# Editing a nanobody against a CARD domain-containing protein

On this CARD domain-containing protein, the nanobody covers a helical face of mixed polar and hydrophobic side chains, a neighboring patch of aspartates, and a loop rich in aliphatic residues.

Target sequence: MDQRARSYLLQNRQALESDIKTSYIMDHMIADDTLTVMEEEKVKAQTTQKERAAMLLKLIIAKDNYAYISFYNALQQEGYKDLAALLQDGLPIISPSNKNNSEDGITSYG

Starting nanobody: QVQLQESGGGLVQAGGSLRLSCAASGSTISGKIVGWYRQAPGKQREFVAISWKVVIFYAGSVKGRFTISRDNAKNTVYLQMNSLEPEDTAVYYCNVATRYDEYWGQGTQVTVSA

This is the structural model for those sequences.
Amino acid sequence: MDQRARSYLLQNRQALESDIKTSYIMDHMIADDTLTVMEEEKVKAQTTQKERAAMLLKLIIAKDNYAYISFYNALQQEGYKDLAALLQDGLPIISPSNKNNSEDGITSYG
Amino acid sequence: QVQLQESGGGLVQAGGSLRLSCAASGSTISGKIVGWYRQAPGKQREFVAISWKVVIFYAGSVKGRFTISRDNAKNTVYLQMNSLEPEDTAVYYCNVATRYDEYWGQGTQVTVSA
């Protein structure tokens, strides 16, 4: 996950952990293959709502840019408008810098 | 595997409009992240627009002027570009992504003259 995207999740961690209910968020993220059933089980094993939210965020932060976008989509779908707004400017770009440098560079023939 | 073909680029005067198209083949774009990126001479490729499910997001420099859309029946992504400025001059790239795969088109040149 891009450093900017990770920073937005970390800076807003307390708001996310205190406010989200994880079960419907996870349903969206399982449907798009961002979370596994085993990861969902890890989240559900936590005792409190805050602990479940913290575990979910820990799993998301360890993933790729797609996971950030999937989580943002799930927040919007479940009506977490204020939380989604906190994350909007952290939406990552899908690897365009790697594509810019590798496809048509002077060193591309070899 | 998705194959992407951009079209609709060209030369336009400042204040004009263009509509870019990105025709996808090999698989549907439905349910996938679609996006537009651009690269001006001597600059890094930059984000322009993304669409996925209810998520629609634009770069600040194009917000209010550009609109991303799609037509599922034609398996095609669009970028409507209005109020074009010389600073919009770039090669524009279509991008389609899932969690596992990412695909790029070859790009289409947009040139905005003063």
């Amino acid at each position: 996950m891009d450093q900017r995207a990770r920073s937005y999740l970390l800076q807003n961690r307390q708001a996310l952990e205190s406010d989200i209910k994880t079960s419907y968020i996870m349903d969206h993220m399982i449907a798009d293959d961002t979370l596994t059933v085993m990861e969902e089980e890890k989240v559900k094993a936590q005792t409190t709502q805050k602990e479940r939210a913290a575990m979910l965020l820990k799993l998301i932060i360890a993933k790729d840019n797609y996971a950030y976008i999937s989580f943002y989509n799930a927040l919007q779908q479940e009506g977490y408008k204020d939380l989604a707004a906190l994350l909007q400017d952290g939406l990552p770009i899908i690897s365009p810098s790697n594509k810019n440098n590798s496809e048509d560079g002077i060193t591309s023939y070899g | 595997q998705v194959q992407l073909q951009e079209s609709g680029g060209g030369l336009v005067q400042a204040g004009g409009s263009l509509r870019l198209s990105c025709a996808a083949s090999g698989s549907t774009i439905s349910g996938k992240i679609v996006g537009w990126y651009r690269q001006a001479p001597g600059k890094q490729r930059e984000f322009v627009a993304i669409s996925w499910k209810v998520v629609i997001f634009y770069a600040g420099s194009v917000k209010g002027r550009f609109t991303i859309s799609r037509d599922n029946a034609k398996n095609t992504v669009y970028l409507q570009m209005n109020s074009l400025e010389p600073e919009d001059t770039a090669v524009y790239y279509c991008n389609v992504a899932t969690r596992y795969d990412e695909y790029w088109g070859q790009g289409t040149q947009v040139t905005v003259s003063a």

Numbering is sequential along each chain, without an antibody scheme. The nanobody's CDR2 loop lies across the target helix running through Ile69 and Asn73, CDR1 meets target Tyr66, and CDR3 reaches target Asp33 and Asp64. Its framework covers target Ile93, Ile94 and Pro96.

Every effect below rests on a model's assessment of a predicted interface, so structures and outcomes alike are computed, not measured. Each variant is made from, and compared with, the best design so far, called the parent.

## W52L

The binder's Trp52, in CDR2, rests against target Asp32, Ile69 and Ser70. Replacing it with leucine is expected to reduce affinity greatly, and no reliable binding pose emerges. Leucine is hydrophobic too, but probably cannot cover the surface that a broad, flat ring does.

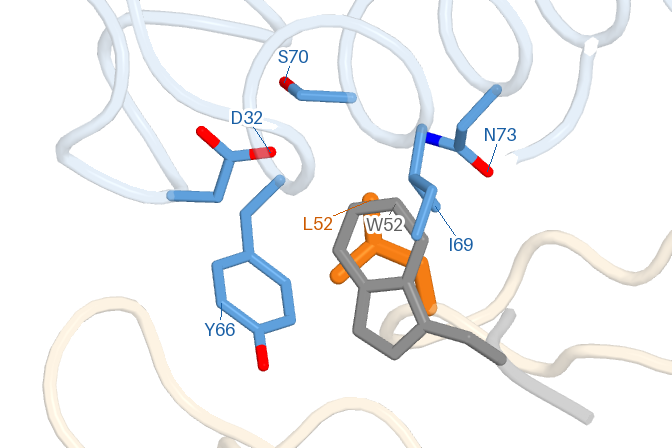
W52L near target Asp32, Ile69 and Ser70, with the old side chain in gray, the new one in orange and target residues in blue. Only one of the repeated predictions is pictured each time, with dashes for its possible hydrogen bonds; only those that persist from model to model count as bonds in the text.

## I33T + F57L

The binder's Ile33 in CDR1 touches target Tyr66, and its Phe57 in CDR2 touches target Leu91. Together these edits are expected to reduce affinity. The nanobody's placement becomes uncertain. Both side chains lose hydrophobic surface, so either could be responsible.

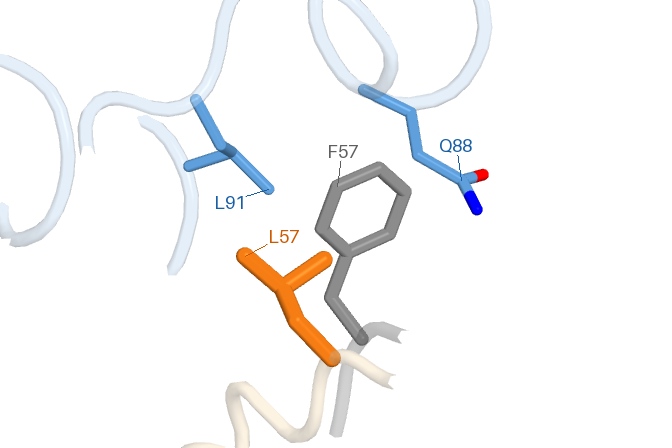
F57L beside target Gln88 and Leu91.

## W52Y + K53H + F57L

In CDR2, Trp52 meets target Asp32, Ile69 and Ser70, Lys53 meets target Asn73, and Phe57 meets target Leu91. Editing all three is expected to leave affinity about the same, and the parent stays.

The new Tyr52 hydrogen-bonds to target Asp32 and touches Ile69, while the binder's His53 and Leu57 keep their predecessors' partners. The edits may each be neutral, or gains and losses may cancel.

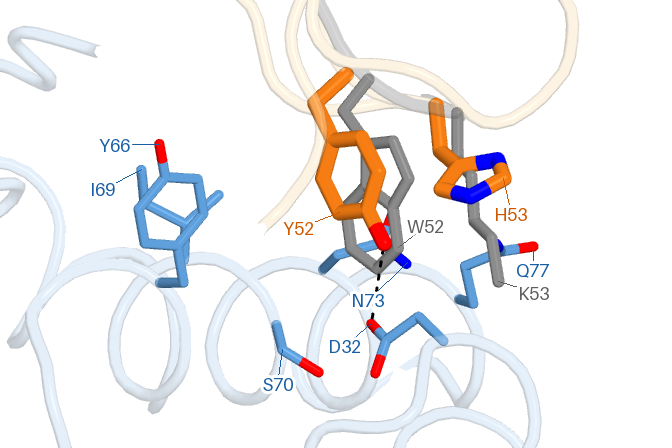
W52Y and K53H with target Asp32, Ile69 and Asn73.

## W52F + K53H

The binder's Trp52, over target Asp32, Ile69 and Ser70, now becomes phenylalanine, and its Lys53, against target Asn73, becomes histidine. This pair is expected to enhance affinity, and the variant becomes the parent.

Phe52 contacts target Asp32, Ile69 and Asn73, and His53 stays on that same asparagine. Two compact rings may sit more snugly on the helix, though neither edit can take the credit alone.

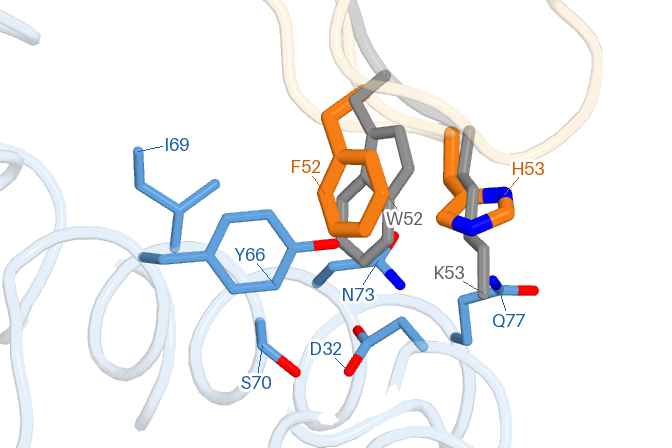
W52F and K53H with target Asp32, Ile69, Ser70 and Asn73.

## V55R

Val55 in CDR2 lies against target Tyr72 and Asn73. Arginine here is expected to reduce affinity sharply. No dependable complex is predicted, plausibly because a long, charged side chain cannot fit where a small hydrophobic one meets the helix.

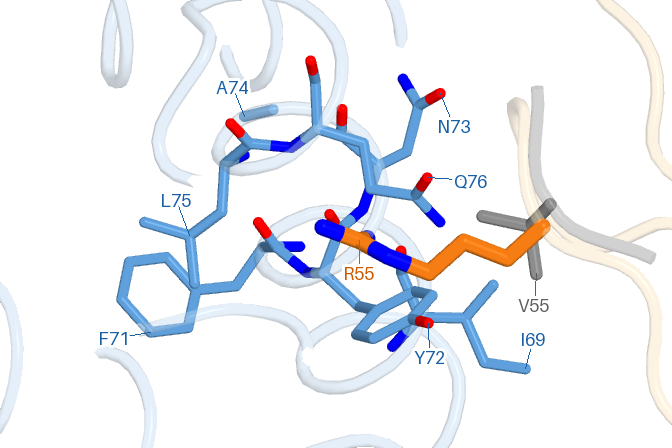
V55R laid onto the parent's pose, near target Tyr72, Asn73 and Gln76.

## T98I + Y100N

In CDR3, Thr98 only grazes target Tyr66, while Tyr100 leans on target Asp33. The variant is expected to reduce affinity.

Neither new residue holds a steady contact, the pose moves, and the binder's Arg99 leaves target Tyr66 and the vicinity of target Lys63. Lost CDR3 packing may outweigh any relief from separating those positive charges.

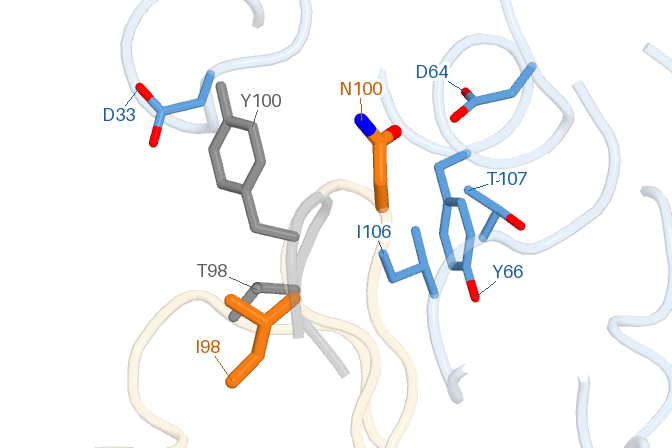
T98I and Y100N with target Asp33, Asp64 and Tyr66.

## I33M

Ile33 in CDR1 has target Tyr66 as its partner. Methionine in its place is expected to enhance affinity, and the edit joins W52F and K53H in the parent.

Met33 reaches target Tyr66, Ile69 and Ile94. The binder's Phe52 gains contact with target Ser70, although its Arg99 loses a hydrogen bond to the backbone of target Asp33. The longer, flexible side chain probably fills hydrophobic space between the target's helix and loop.

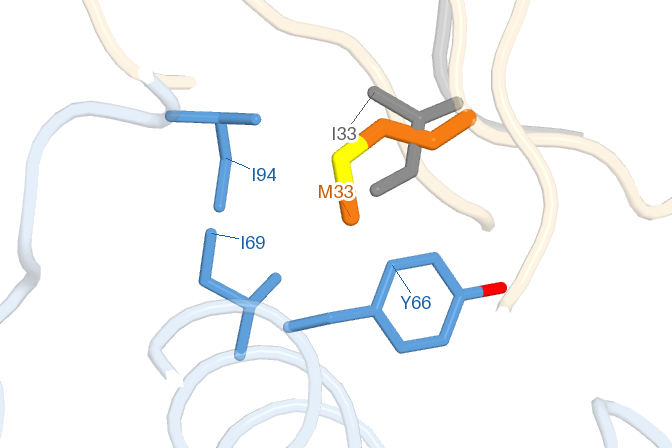
I33M among target Tyr66, Ile69 and Ile94.

## T28S + T98D + R99K

Thr28 in CDR1 has no steady partner, and Thr98 in CDR3 skims target Tyr66. The binder's Arg99 forms a salt bridge with target Asp64, touches target Asp33 and Tyr66, and sits near the like charge of target Lys63. These edits are expected to reduce affinity.

Lys99 keeps the bridge and the tyrosine contact but loses target Asp33. The binder's Ser28 and Asp98 gain nothing, and the new negative charge may be unwelcome near the acidic patch.

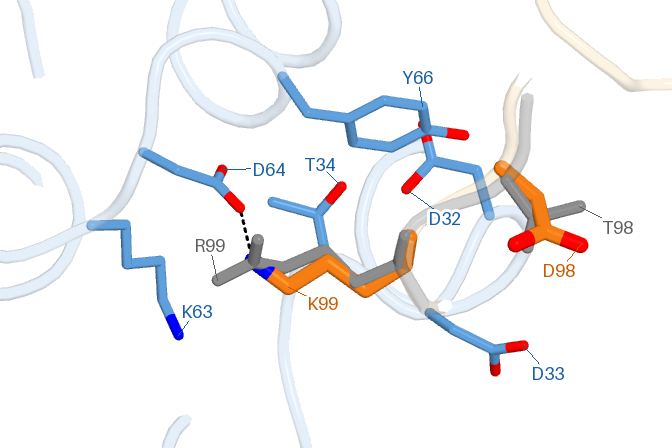
T98D and R99K with target Asp33, Lys63, Asp64 and Tyr66.

## T98D + R99K

The same CDR3 edits, at the threonine skimming target Tyr66 and the arginine bridging to target Asp64, now come without T28S. They too are expected to reduce affinity, so the loss does not require T28S.

Lys99 keeps the bridge and touches target Asp33, Thr34 and Tyr66, and the binder's Glu102 picks up target Pro96. These contacts do not explain the decline.

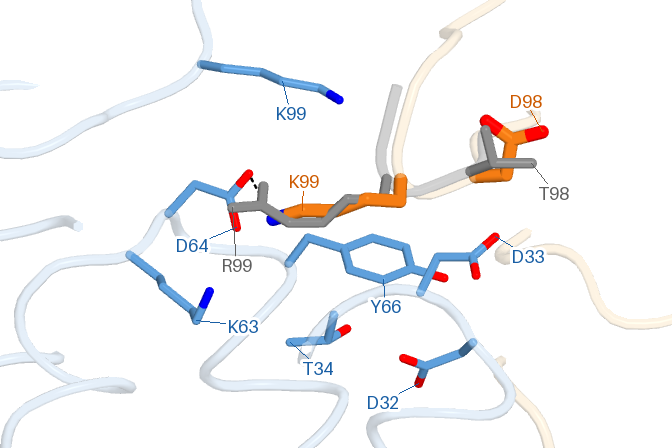
T98D and R99K with target Asp33, Thr34, Asp64 and Tyr66.

## R99L + Y103D

Within CDR3, Arg99 pairs with target Asp64, whereas Tyr103 has no lasting contact. This combination is expected to reduce affinity substantially, and the model cannot settle on a pose. Leucine cannot form the salt bridge, and aspartate makes the loop still more negative, which probably suits the acidic patch poorly.

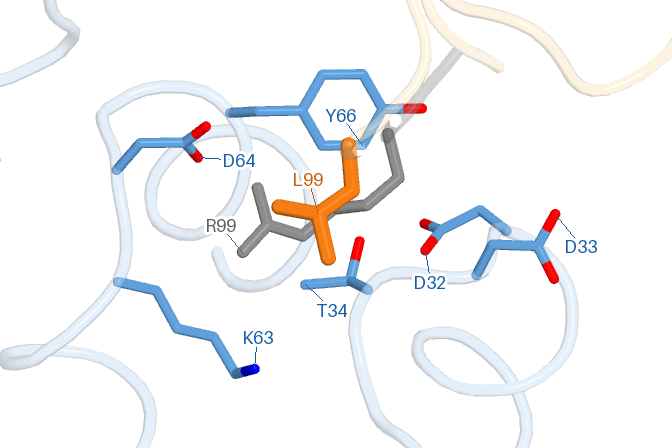
R99L near target Asp33, Asp64 and Tyr66.

## M33A + F52L

The binder's Met33 and Phe52 share target Tyr66 and Ile69. The former also reaches target Ile94, and the latter target Asp32, Ser70 and Asn73. Shrinking both is expected to reduce affinity greatly. No trustworthy pose remains, probably because the hydrophobic center of the interface is hollowed out.

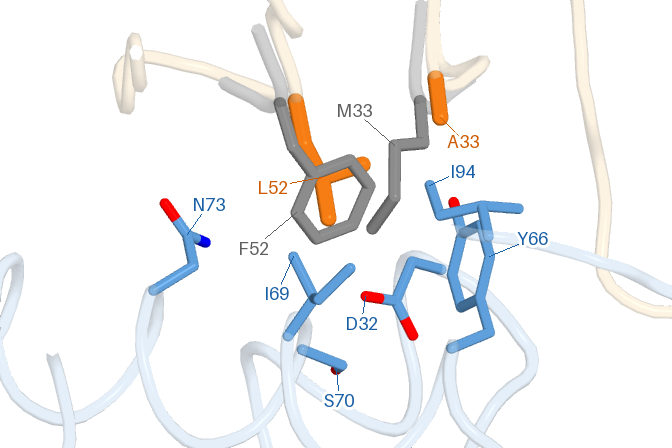
M33A and F52L with target Tyr66, Ile69, Asn73 and Ile94.

## F52Y + D101S

The binder's Phe52 spans target Asp32 and the helix from Tyr66 to Asn73, while Asp101 in CDR3 has no stable partner. The edits are expected to reduce affinity by a wide margin.

Tyr52 hydrogen-bonds to target Asp32 and Tyr66 but gives up Ser70 and Asn73, and the binder's Arg99 loses target Asp33. Burying a hydroxyl may cost more than those bonds return. However, tyrosine was tolerated in an earlier combination, against a tryptophan parent, and D101S may contribute here.

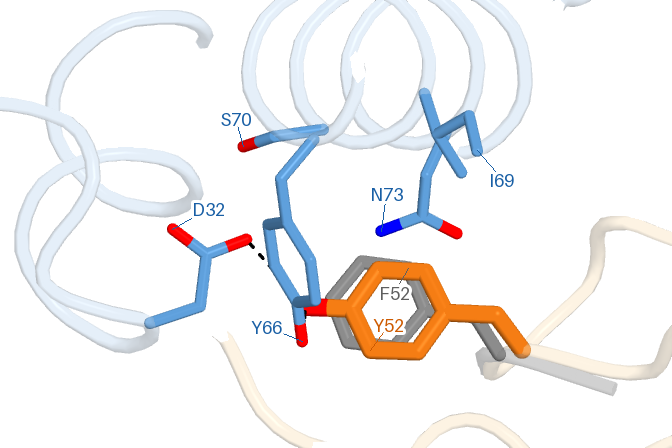
F52Y with target Asp32, Tyr66, Ser70 and Asn73.

## F52S + R99F

These edits replace the CDR2 ring lying on target Tyr66 and Ile69 and the CDR3 charge paired with target Asp64. They are expected to reduce affinity severely. The complex is no longer predicted with confidence, which could reflect the missing ring at binder position 52, the missing salt bridge, or both.

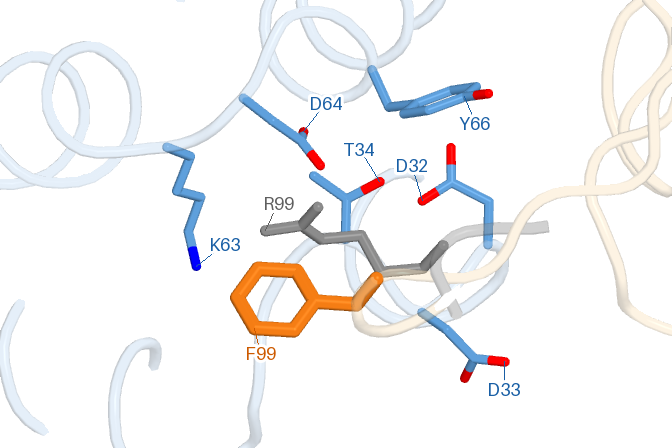
R99F near target Asp33, Asp64 and Tyr66.

## A97G + Y103R

In CDR3, Ala97 brushes target Tyr66 and Tyr103 makes no consistent contact. Changing them is expected to reduce affinity greatly.

Neither replacement engages the target steadily. The binder's Arg99 loses target Asp33, while its Glu102 gains target Pro96. Such small changes hardly explain the drop, although glycine may loosen the loop.

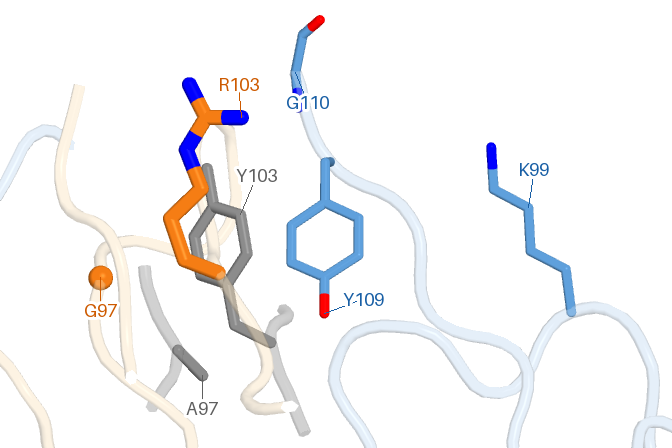
A97G and Y103R with target Lys99, Tyr109 and Gly110.

## T98D

The binder's Thr98, in marginal contact with target Tyr66, now changes alone. Aspartate is expected to reduce affinity. It still only grazes the tyrosine, but the pose shifts, perhaps through repulsion from the acidic patch or a change in loop shape. This edit could therefore account for the earlier losses in which it accompanied R99K.

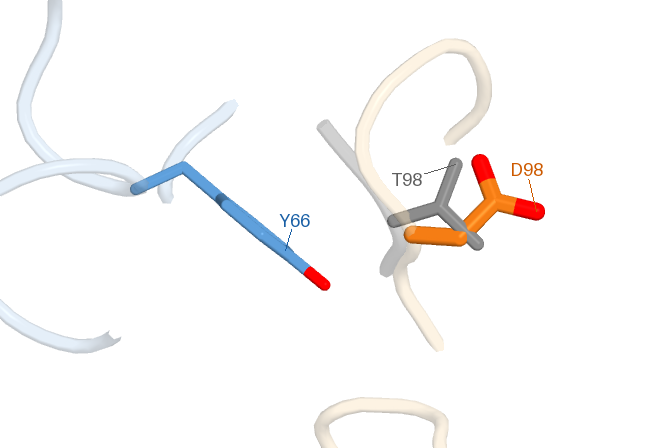
T98D beside target Tyr66.

## H53T

His53 in CDR2 sits against target Asn73. Threonine is expected to reduce affinity steeply, leaving no convincing pose. Both lysine and histidine make this contact, so a short, beta-branched side chain may lack the reach or distort the loop.

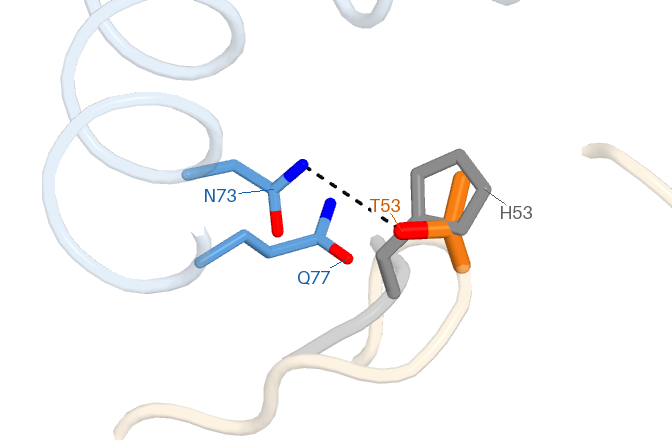
H53T near target Asn73 and Gln77.

## I50V + E102D + Y103R

Ile50 in CDR2 lightly touches target Ile94. In CDR3, Glu102 hydrogen-bonds to the backbone of target Ser97, and Tyr103 has no regular partner. The three edits are expected to reduce affinity. None of the new residues keeps a steady contact, and the two shortened side chains may fall short of the target loop.

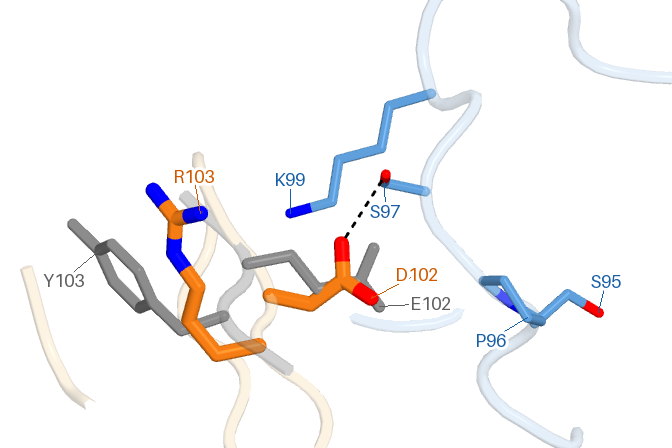
E102D and Y103R near target Pro96, Ser97 and Lys99.

## E102N

The binder's Glu102, bonded to the backbone of target Ser97, becomes a shorter, neutral asparagine. Affinity is expected to stay essentially unchanged, and the edit is not kept. Asn102 merely skims target Ile94, Ser95 and Pro96, suggesting that the hydrogen bond is dispensable.

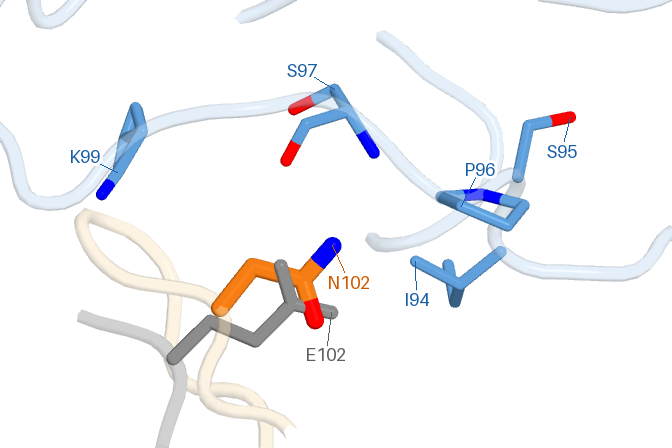
E102N along target Ile94, Ser95, Pro96 and Ser97.

## M33L + R99K + Y100R

Met33 in CDR1 contacts target Tyr66, Ile69 and Ile94. In CDR3, Arg99 bridges to target Asp64 close to target Lys63, and Tyr100 rests on target Asp33. This variant is expected to enhance affinity, and all three edits are carried forward.

The pose shifts, and Arg100 forms a new salt bridge with target Asp33. Lys99 retains target Asp64, Asp33 and Tyr66 without the close approach to Lys63, and Leu33 keeps target Tyr66 and Ile94. Better charge matching is a likely reason, but the contributions cannot be separated.

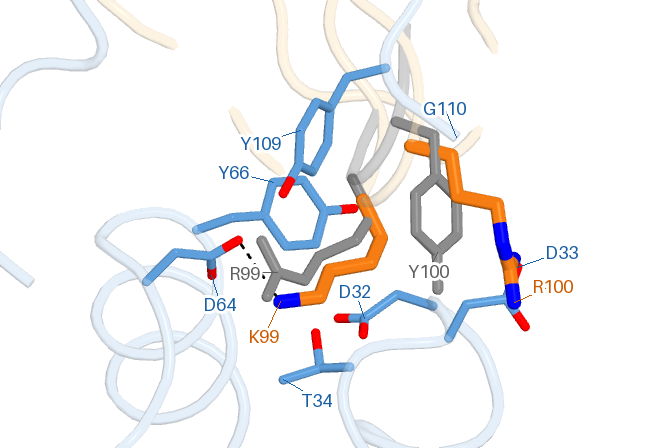
R99K and Y100R with target Asp33, Asp64 and Tyr66.

## The resulting design: I33L + W52F + K53H + R99K + Y100R

The best design overall carries these five changes from the start. Its interface is confidently modelled, and together the edits are expected to enhance affinity greatly over the starting nanobody.

Final sequence: QVQLQESGGGLVQAGGSLRLSCAASGSTISGKLVGWYRQAPGKQREFVAISFHVVIFYAGSVKGRFTISRDNAKNTVYLQMNSLEPEDTAVYYCNVATKRDEYWGQGTQVTVSA

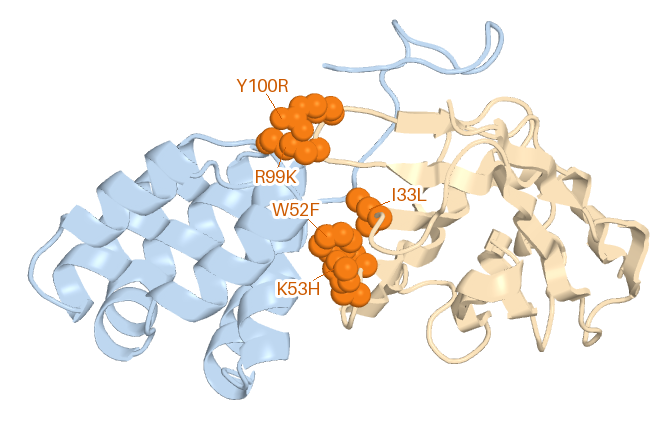
The whole final complex, with the target in pale blue, the binder in pale orange and side chains that differ from the start as orange spheres.

## What this target wants from a binder

The predictions favor a hydrophobic center over target Tyr66 and Ile69, with phenylalanine at binder position 52 and methionine or leucine at 33 extending to target Ile94. Alongside, they favor the binder's His53 and a small, nonpolar Val55 against target Asn73. The binder's Phe57 covers target Leu91, and its framework residues Tyr37, Arg45, Phe47 and Trp104, none of them varied, hold the target loop from Ile93 to Pro96.

At the acidic patch, the predictions favor positive charge, with the binder's Lys99 paired to target Asp64 and its Arg100 to target Asp33.

They disfavor leucine at binder position 52, threonine at 53, arginine at 55 and aspartate at 98. Combined edits also argue, less directly, against small residues at 33 or 52, uncharged ones at 99 and charged ones at 103. Extra hydrogen bonds are no guarantee of better predicted affinity, and the favored design keeps its central packing while matching the target's charges.